# Designing a nanobody against a Nif11 domain-containing protein

The target is a Nif11 domain-containing protein from a Planctomycetaceae bacterium.

Target sequence: MLTNAELKTLAAAVRYASAHYDLKDARQQEEVAHLVQRYGYDRIGEIARAQAVCFPSADCEHGYSEDDHVEDTVSAVFCCLDG

Starting nanobody, numbered sequentially along the chain: QVQLVESGGGLVQAGDSLRLSCAASGRTSSYYPMGWFRQALGKEREFVAVISWSGRSTYYTDSVKGRFTISRDNAKNTVYLQMNSLKPEDTAVYYCARAGPGRLLLIGKSNVADYWGQGTQVTVSS

The two are predicted to dock like this:
């Protein structure tokens, strides 16, 4: 079970990724990587997807839904862990 | 460094089907949007299909809608393009591509990807 502090850490990364499709800096990358190492990609992805619903798209366009934005947000959180 | 290796191309007759495969290096490639592009002789490379990291979102160029299906198997780190009802106009070199983070729709609109495969030839005779 993620602690409240861990949930806030992940939410900050999801919020940043929802706006920028990137992680803020190396510290945020390390924080999320630690959560993934401890809980696994499946669990962190499930929670990140639920959190991303709370951050609506700024880039709404024809053929790009809020579900697409959630997908891209979670993708960005995980992709940026590789550096 | 990422390597994308396409396979499954060949020579077929109009109306036939082919299934292309794209094997990607590294398990982290499972978290990127992936796509297929094609380039016919003497033409610019064009978008064919794109799929989100989880497989939940897909988009296709109009000329292939209803005939082609993109899918992925993240356990195998592989993306597929099932091509049904092939036409001579589908003749091209098909390239697998990996998008930048969170850029599903951008890859489909701008033909921009971070990594490209070497391509596999598909030839459809009339």
């Amino acid at each position: 079970m993620l602690t409240n502090a861990e949930l806030k850490t992940l939410a900050a990364a999801v919020r940043y990724a929802s706006a920028h499709y990137d992680l803020k800096d190396a510290r945020q990358q390390e924080e999320v990587a630690h959560l993934v190492q401890r809980y696994g990609y499946d669990r962190i992805g499930e929670i990140a997807r639920a959190q991303a619903v709370c951050f609506p798209s700024a880039d709404c366009e024809h053929g790009y839904s809020e579900d697409d934005h959630v997908e891209d947000t979670v993708s960005a959180v995980f992709c940026c862990l590789d550096g | 460094q990422v390597q994308l290796v396409e396979s499954g191309g060949g020579l077929v007759q109009a109306g036939d089907s082919l299934r292309l495969s794209c094997a990607a290096s590294g398990r982290t490639s499972s978290y990127y949007p992936m796509g297929w592009f094609r380039q016919a002789l003497g033409k610019e490379r064009e978008f064919v299909a794109v799929i989100s990291w989880s497989g939940r979102s897909t988009y296709y160029t109009d000329s292939v809608k209803g005939r082609f299906t993109i899918s992925r198997d993240n356990a195998k780190n592989t993306v597929y393009l099932q091509m049904n009802s092939l036409k001579p106009e589908d003749t091209a070199v098909y390239y697998c591509a990996r998008a930048g983070p969170g850029r599903l729709l951008l890859i489909g609109k701008s033909n921009v990807a971070d990594y490209w495969g070497q391509g596999t030839q598909v030839t459809v005779s009339s």

All structures and binding outcomes here are computed, not measured.

## Y59→H

The binder's Y59, in CDR2, hydrogen-bonds to and rests against the target's D68 and G63. What is the predicted verdict on histidine here?

Beneficial, and H59 is carried forward. It keeps the D68 contacts and gives up G63. A smaller ring that can take on positive charge may suit the acidic D68 better.

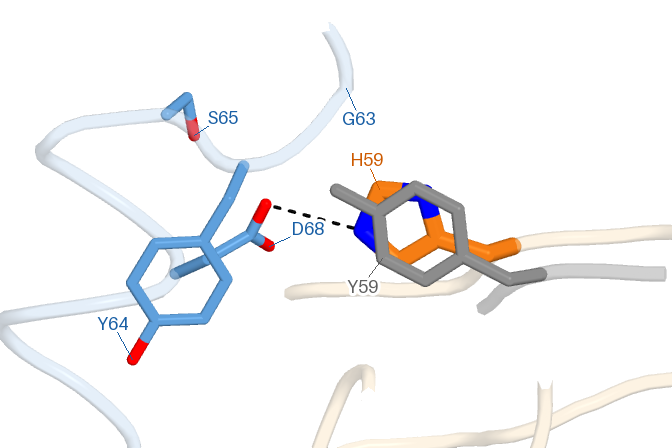
Y59→H near target G63 and D68, with the old side chain gray, the new one orange and target residues blue. Dashes in these pictures mark polar contacts in a single prediction; only those that persist from model to model count as bonds in the text.

## H59→Y + I107→M

The binder's H59 engages target D68, while I107, in CDR3, has no lasting contact. Does this pair undermine the best design so far?

Yes, predicted binding weakens. Tyrosine regains its bond to the target's G63 backbone and methionine finds no partner, so the contacts don't explain the loss.

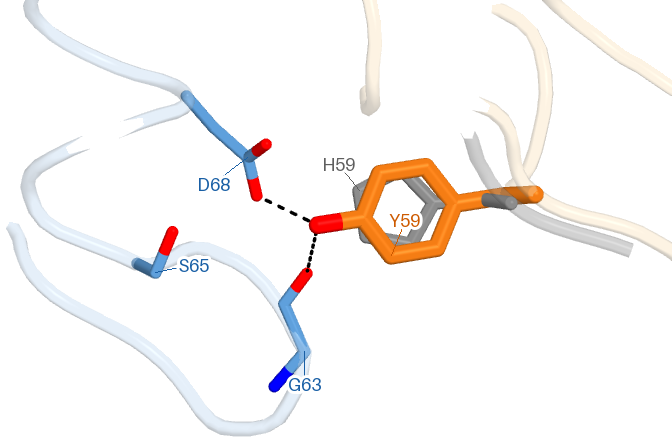
H59→Y near target G63, S65 and D68.

## S54→N + H59→Y

In CDR2, S54 hydrogen-bonds to target E71 through both backbone and side chain, and H59 bonds to target D68. How is predicted binding affected by replacing both?

Very negatively, with no reliable placement on the target. Asparagine may disturb the close fit around E71, though tyrosine could share the blame.

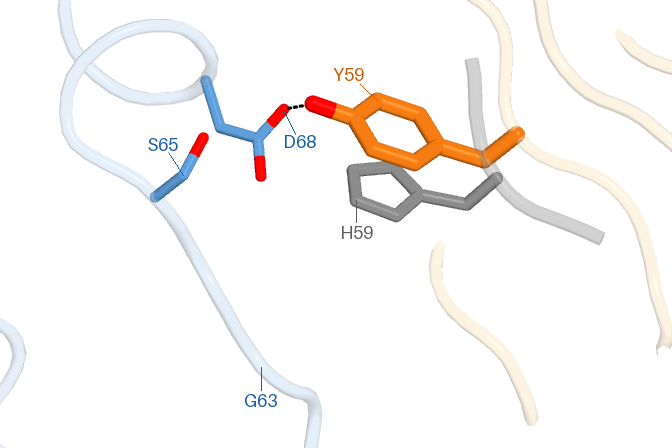
H59→Y beside target G63, S65 and D68.

## R56→Q + P101→I

R56, in CDR2, lies against the target's E71 and the like-charged R49. P101, in CDR3, rests on target A76 and C79. How does this mutant compare with the best design so far in predicted affinity?

It matches closely and is not kept. Both new residues only graze the target, but the binder's W53 and H59 gain hydrogen bonds, which may compensate.

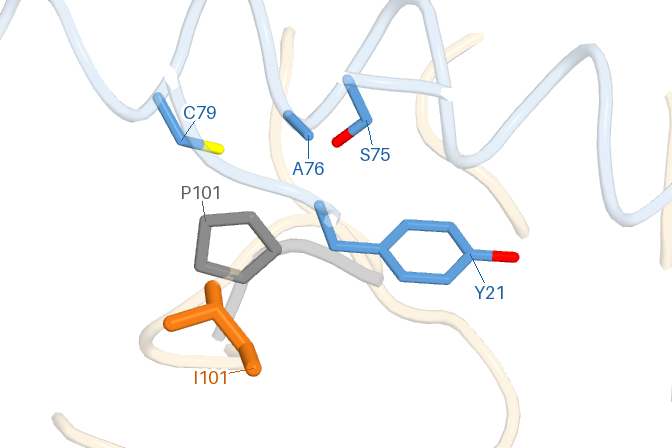
P101→I near target A76 and C79.

## S57→Y

The small S57, in CDR2, hydrogen-bonds to target D68. What is the likely effect of tyrosine?

Likely a large loss in binding, and no trustworthy complex emerges. Tyrosine also has a hydroxyl, but its ring probably holds it too far out and crowds the target's helix.

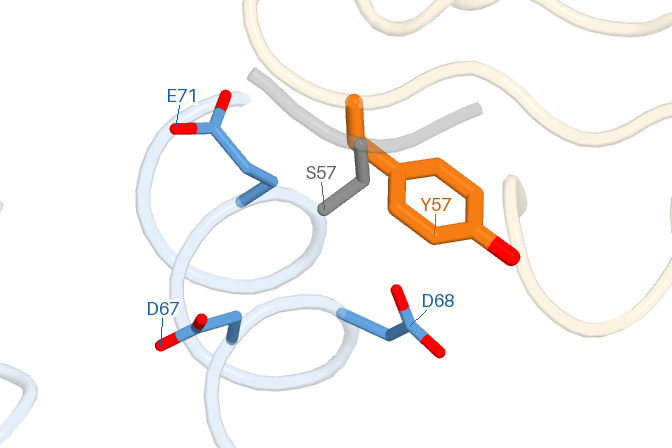
S57→Y near target D67, D68 and E71.

## G102→S + R103→P

In CDR3, G102 brushes the target's Y21 and D72, and R103 brushes D72. What is the predicted verdict on this pair?

Detrimental. Proline settles against target A76, while serine makes no lasting contact. Stiffening the loop or removing a positive charge near an acidic surface could be responsible.

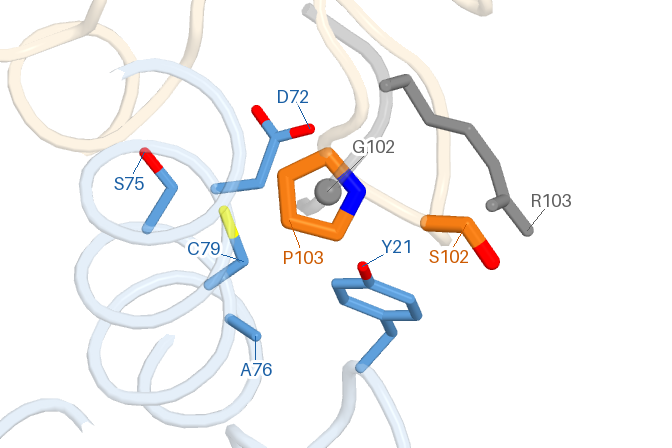
G102→S + R103→P near target Y21, D72 and A76, with the old binder laid onto the new pose.

## Y32→R + S57→T

Y32, in CDR1, lies on target C79 and hydrogen-bonds to D82, while S57 bonds to target D68. Do these substitutions undermine the best design so far?

No, they are predicted to build on it, and both are carried forward. Threonine keeps the hydrogen bond and adds packing against target D67 and D68, plausibly through its extra methyl. Arginine only skims the surface, while the binder's R103 gains a salt bridge to target E61. Neither substitution can be credited alone.

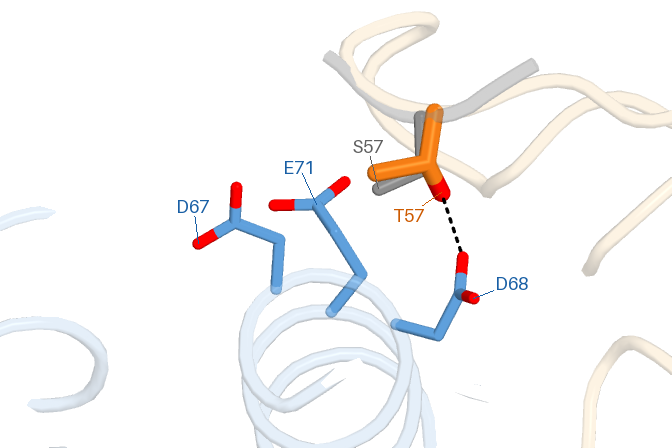
S57→T near target D67, D68 and E71.

## Y31→F + R32→Y

In CDR1, Y31 lies against target Y41 and F78, its backbone bonded to S75, and R32 skims target S75 and C79. How is predicted binding affected by this pair?

Positively, and both are kept. F31 preserves the old contacts and reaches target C79, which the restored Y32 and the binder's P101 also cover. The largely nonpolar patch seems to welcome aromatic rings, and the gain comes despite R103 losing its salt bridge.

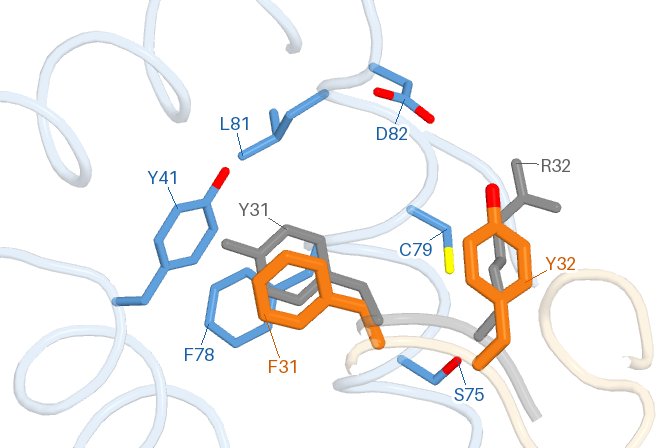
Y31→F + R32→Y near target Y41, F78 and C79.

## L104→D + L105→H

In CDR3, L104 rests on target D68 and bonds to D72 through its backbone, while L105 leans on target Y64. How does this mutant's predicted affinity compare?

It falls short of the best design so far. Aspartate touches Y64 instead, and histidine has no stable partner. Lost leucine packing and repulsion from D68 and D72 are both plausible causes.

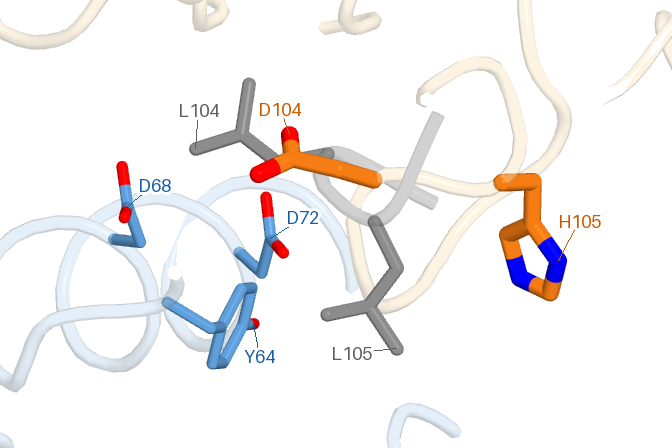
L104→D + L105→H near target Y64, D68 and D72.

## H59→Y

The binder's H59 still touches and hydrogen-bonds to target D68. What is the likely effect of tyrosine alone, now that T57 is nearby?

Likely a large loss in binding. Tyrosine reaches target G63 again, but the binder's S54 loses its backbone bond to E71 and T57 loses contact with D67. The larger ring may nudge CDR2 out of position, so an added contact need not help.

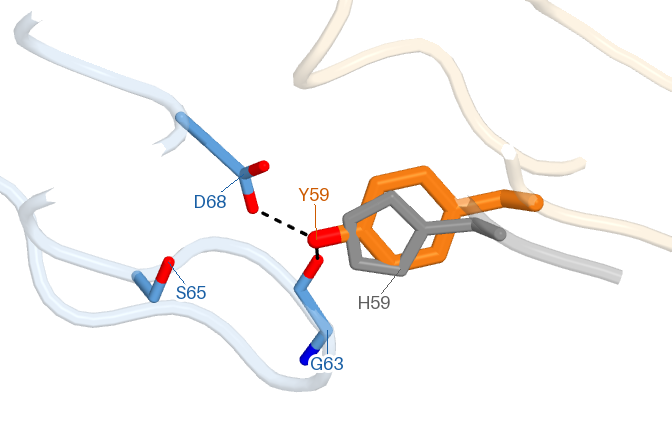
H59→Y next to target G63, S65 and D68.

## G55→Y

G55, in CDR2, makes only glancing contact with target E71. What is the predicted verdict on tyrosine?

Strongly detrimental, with no dependable binding pose. Glycine allows backbone angles that other residues resist, so it may shape the turn that presents the binder's S52, W53 and S54 to E71.

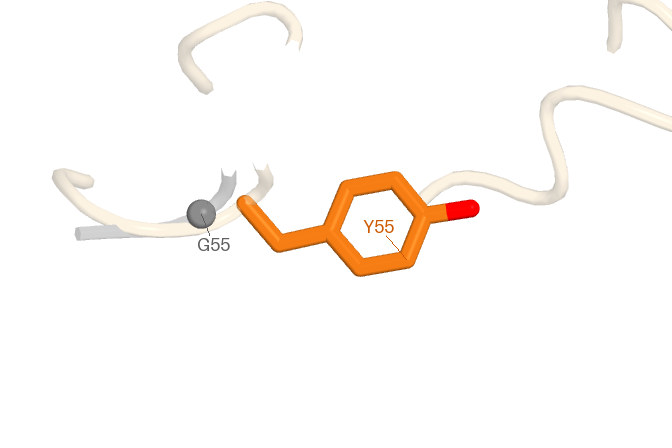
G55→Y, with no target residue close enough to be drawn.

## S52→R + R56→D

S52, in CDR2, hydrogen-bonds to target E71, and R56 lies against target R49 and E71. Does this pair undermine the best design so far?

Yes, severely in the prediction, which finds no convincing complex. The new charges look complementary to E71 and R49, but arginine may not fit serine's space, and aspartate may repel E71.

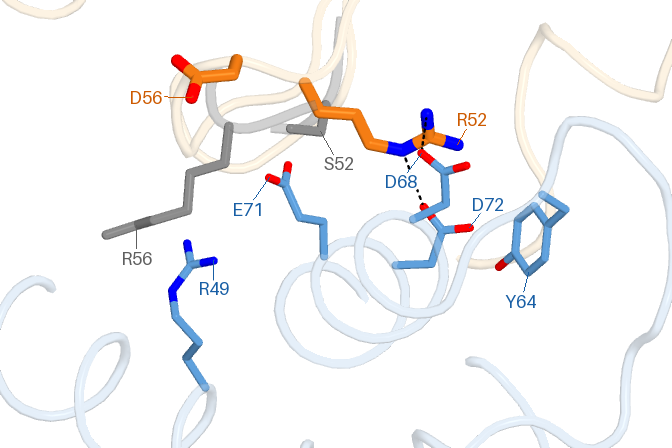
S52→R + R56→D near target R49 and E71.

## Y32→M + R103→G

The binder's Y32 covers target C79, and R103 lightly touches target D72. How is predicted binding affected by changing both?

It isn't, really, and the mutant is set aside. Methionine lies on target S75 and C79, and glycine's backbone bonds to D72, while the binder's W53 loses some packing. These shifts may cancel out.

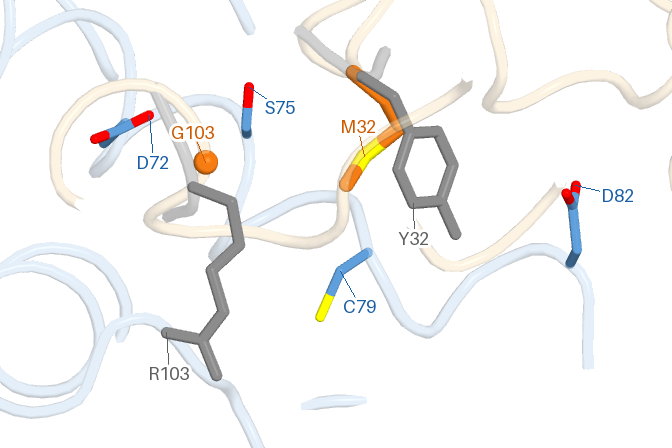
Y32→M + R103→G near target D72, S75 and C79.

## P33→V + S52→D

P33, in CDR1, grazes target D72 and S75, and S52 bonds to target E71. How does this mutant compare in predicted affinity?

It falls far short and cannot be placed reliably. Aspartate would put a negative charge against E71, and losing proline may reshape CDR1. Both replacements of S52 accompany large losses, though neither is tested alone.

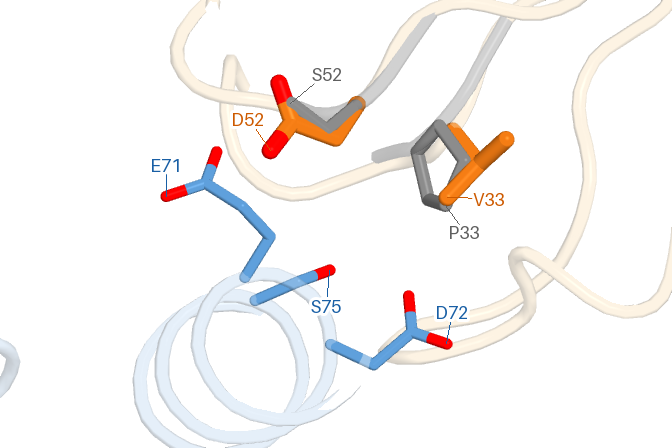
P33→V + S52→D near target E71, D72 and S75, with the mutant laid onto the earlier design's pose.

## W53→Q + L105→W

W53, in CDR2, spans target E71, V74, S75 and F78 and bonds to E71's backbone. L105 leans on target Y64. What is the likely effect of these substitutions?

Likely a large loss in binding. Glutamine retains only S75, and the new tryptophan finds no lasting contact. Uncovering so much of the helix is the probable cause, although Y64 also loses a partner.

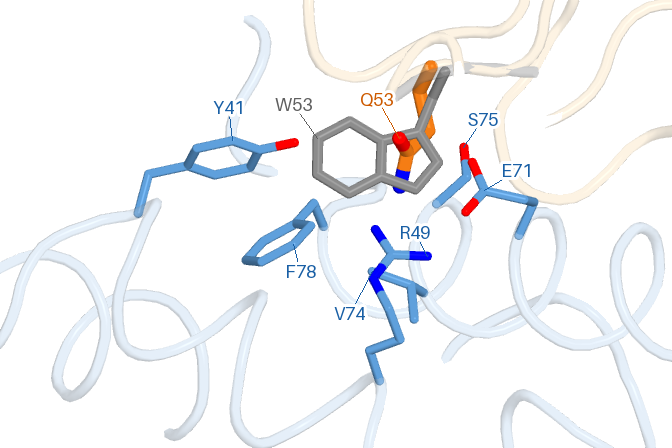
W53→Q near target E71, V74, S75 and F78.

## F31→L + L104→A

The binder's F31 contacts target Y41, F78 and C79, while L104 engages target D68 and D72. What is the predicted verdict on shrinking both?

Strongly detrimental. Leucine keeps Y41 and F78 but misses C79, and alanine merely brushes D72. Both sites may need their bulk, and the two effects cannot be separated.

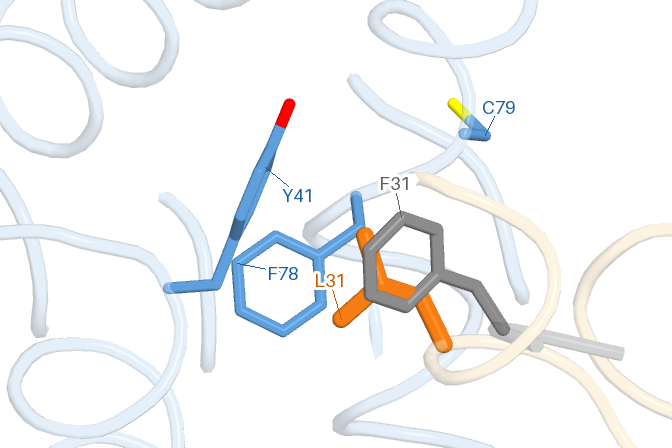
F31→L near target Y41, F78 and C79.

## T28→F + S30→R

In CDR1, T28 touches and hydrogen-bonds to target D82, while S30 has no regular partner. Does this pair undermine the best design so far?

No, it is predicted to build on it, and both are kept. F28 lies against target L81 and D82, and the binder's Y32 now supplies a hydrogen bond to D82. Added nonpolar packing may explain the gain, though R30, without direct contact, could help through its attraction to the acidic target.

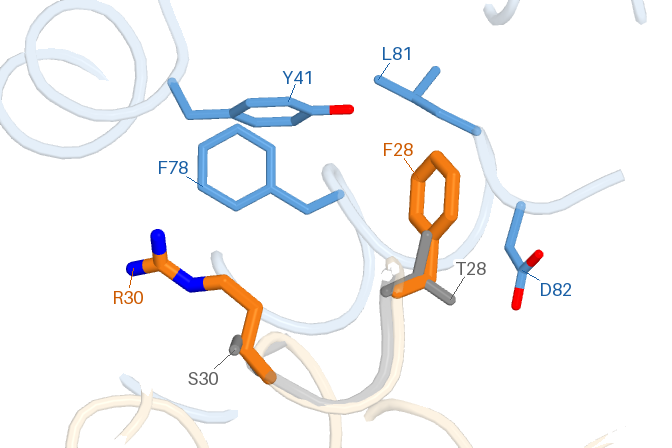
T28→F + S30→R near target F78, L81 and D82.

## What this target wants from a binder

The best design overall carries T28→F + S30→R + Y31→F + S57→T + Y59→H. It is predicted to bind far better than the starting nanobody, with a confidently modelled interface.

Its sequence: QVQLVESGGGLVQAGDSLRLSCAASGRFSRFYPMGWFRQALGKEREFVAVISWSGRTTHYTDSVKGRFTISRDNAKNTVYLQMNSLKPEDTAVYYCARAGPGRLLLIGKSNVADYWGQGTQVTVSS

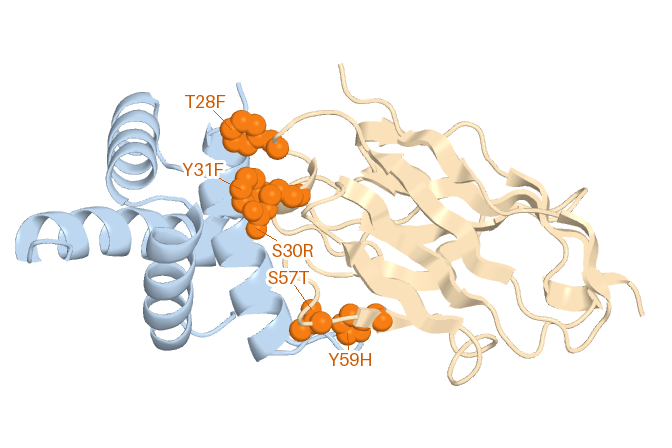
The whole final complex, with the target pale blue, the binder pale orange and side chains that differ from the start as orange spheres.

The predictions favor large aromatic side chains over the target's nonpolar patch: binder F31 on Y41 and F78, W53 across V74, S75 and F78, and F28 on L81. Binder position 32, over target C79, looks more tolerant.

Against the acidic stretch of the same helix, they favor compact hydrogen-bonding residues: binder S52 and S54 at target E71, and T57 and H59 at target D68. They also favor keeping G55 in the CDR2 turn and the leucines at 104 and 105 in CDR3.

They argue against tyrosine at binder positions 55, 57 and 59. With less certainty, since these changes come in pairs, they also discourage charged residues at 52, new acidic side chains facing the target's D68, E71 or D72, and smaller residues at 31, 53 and 104.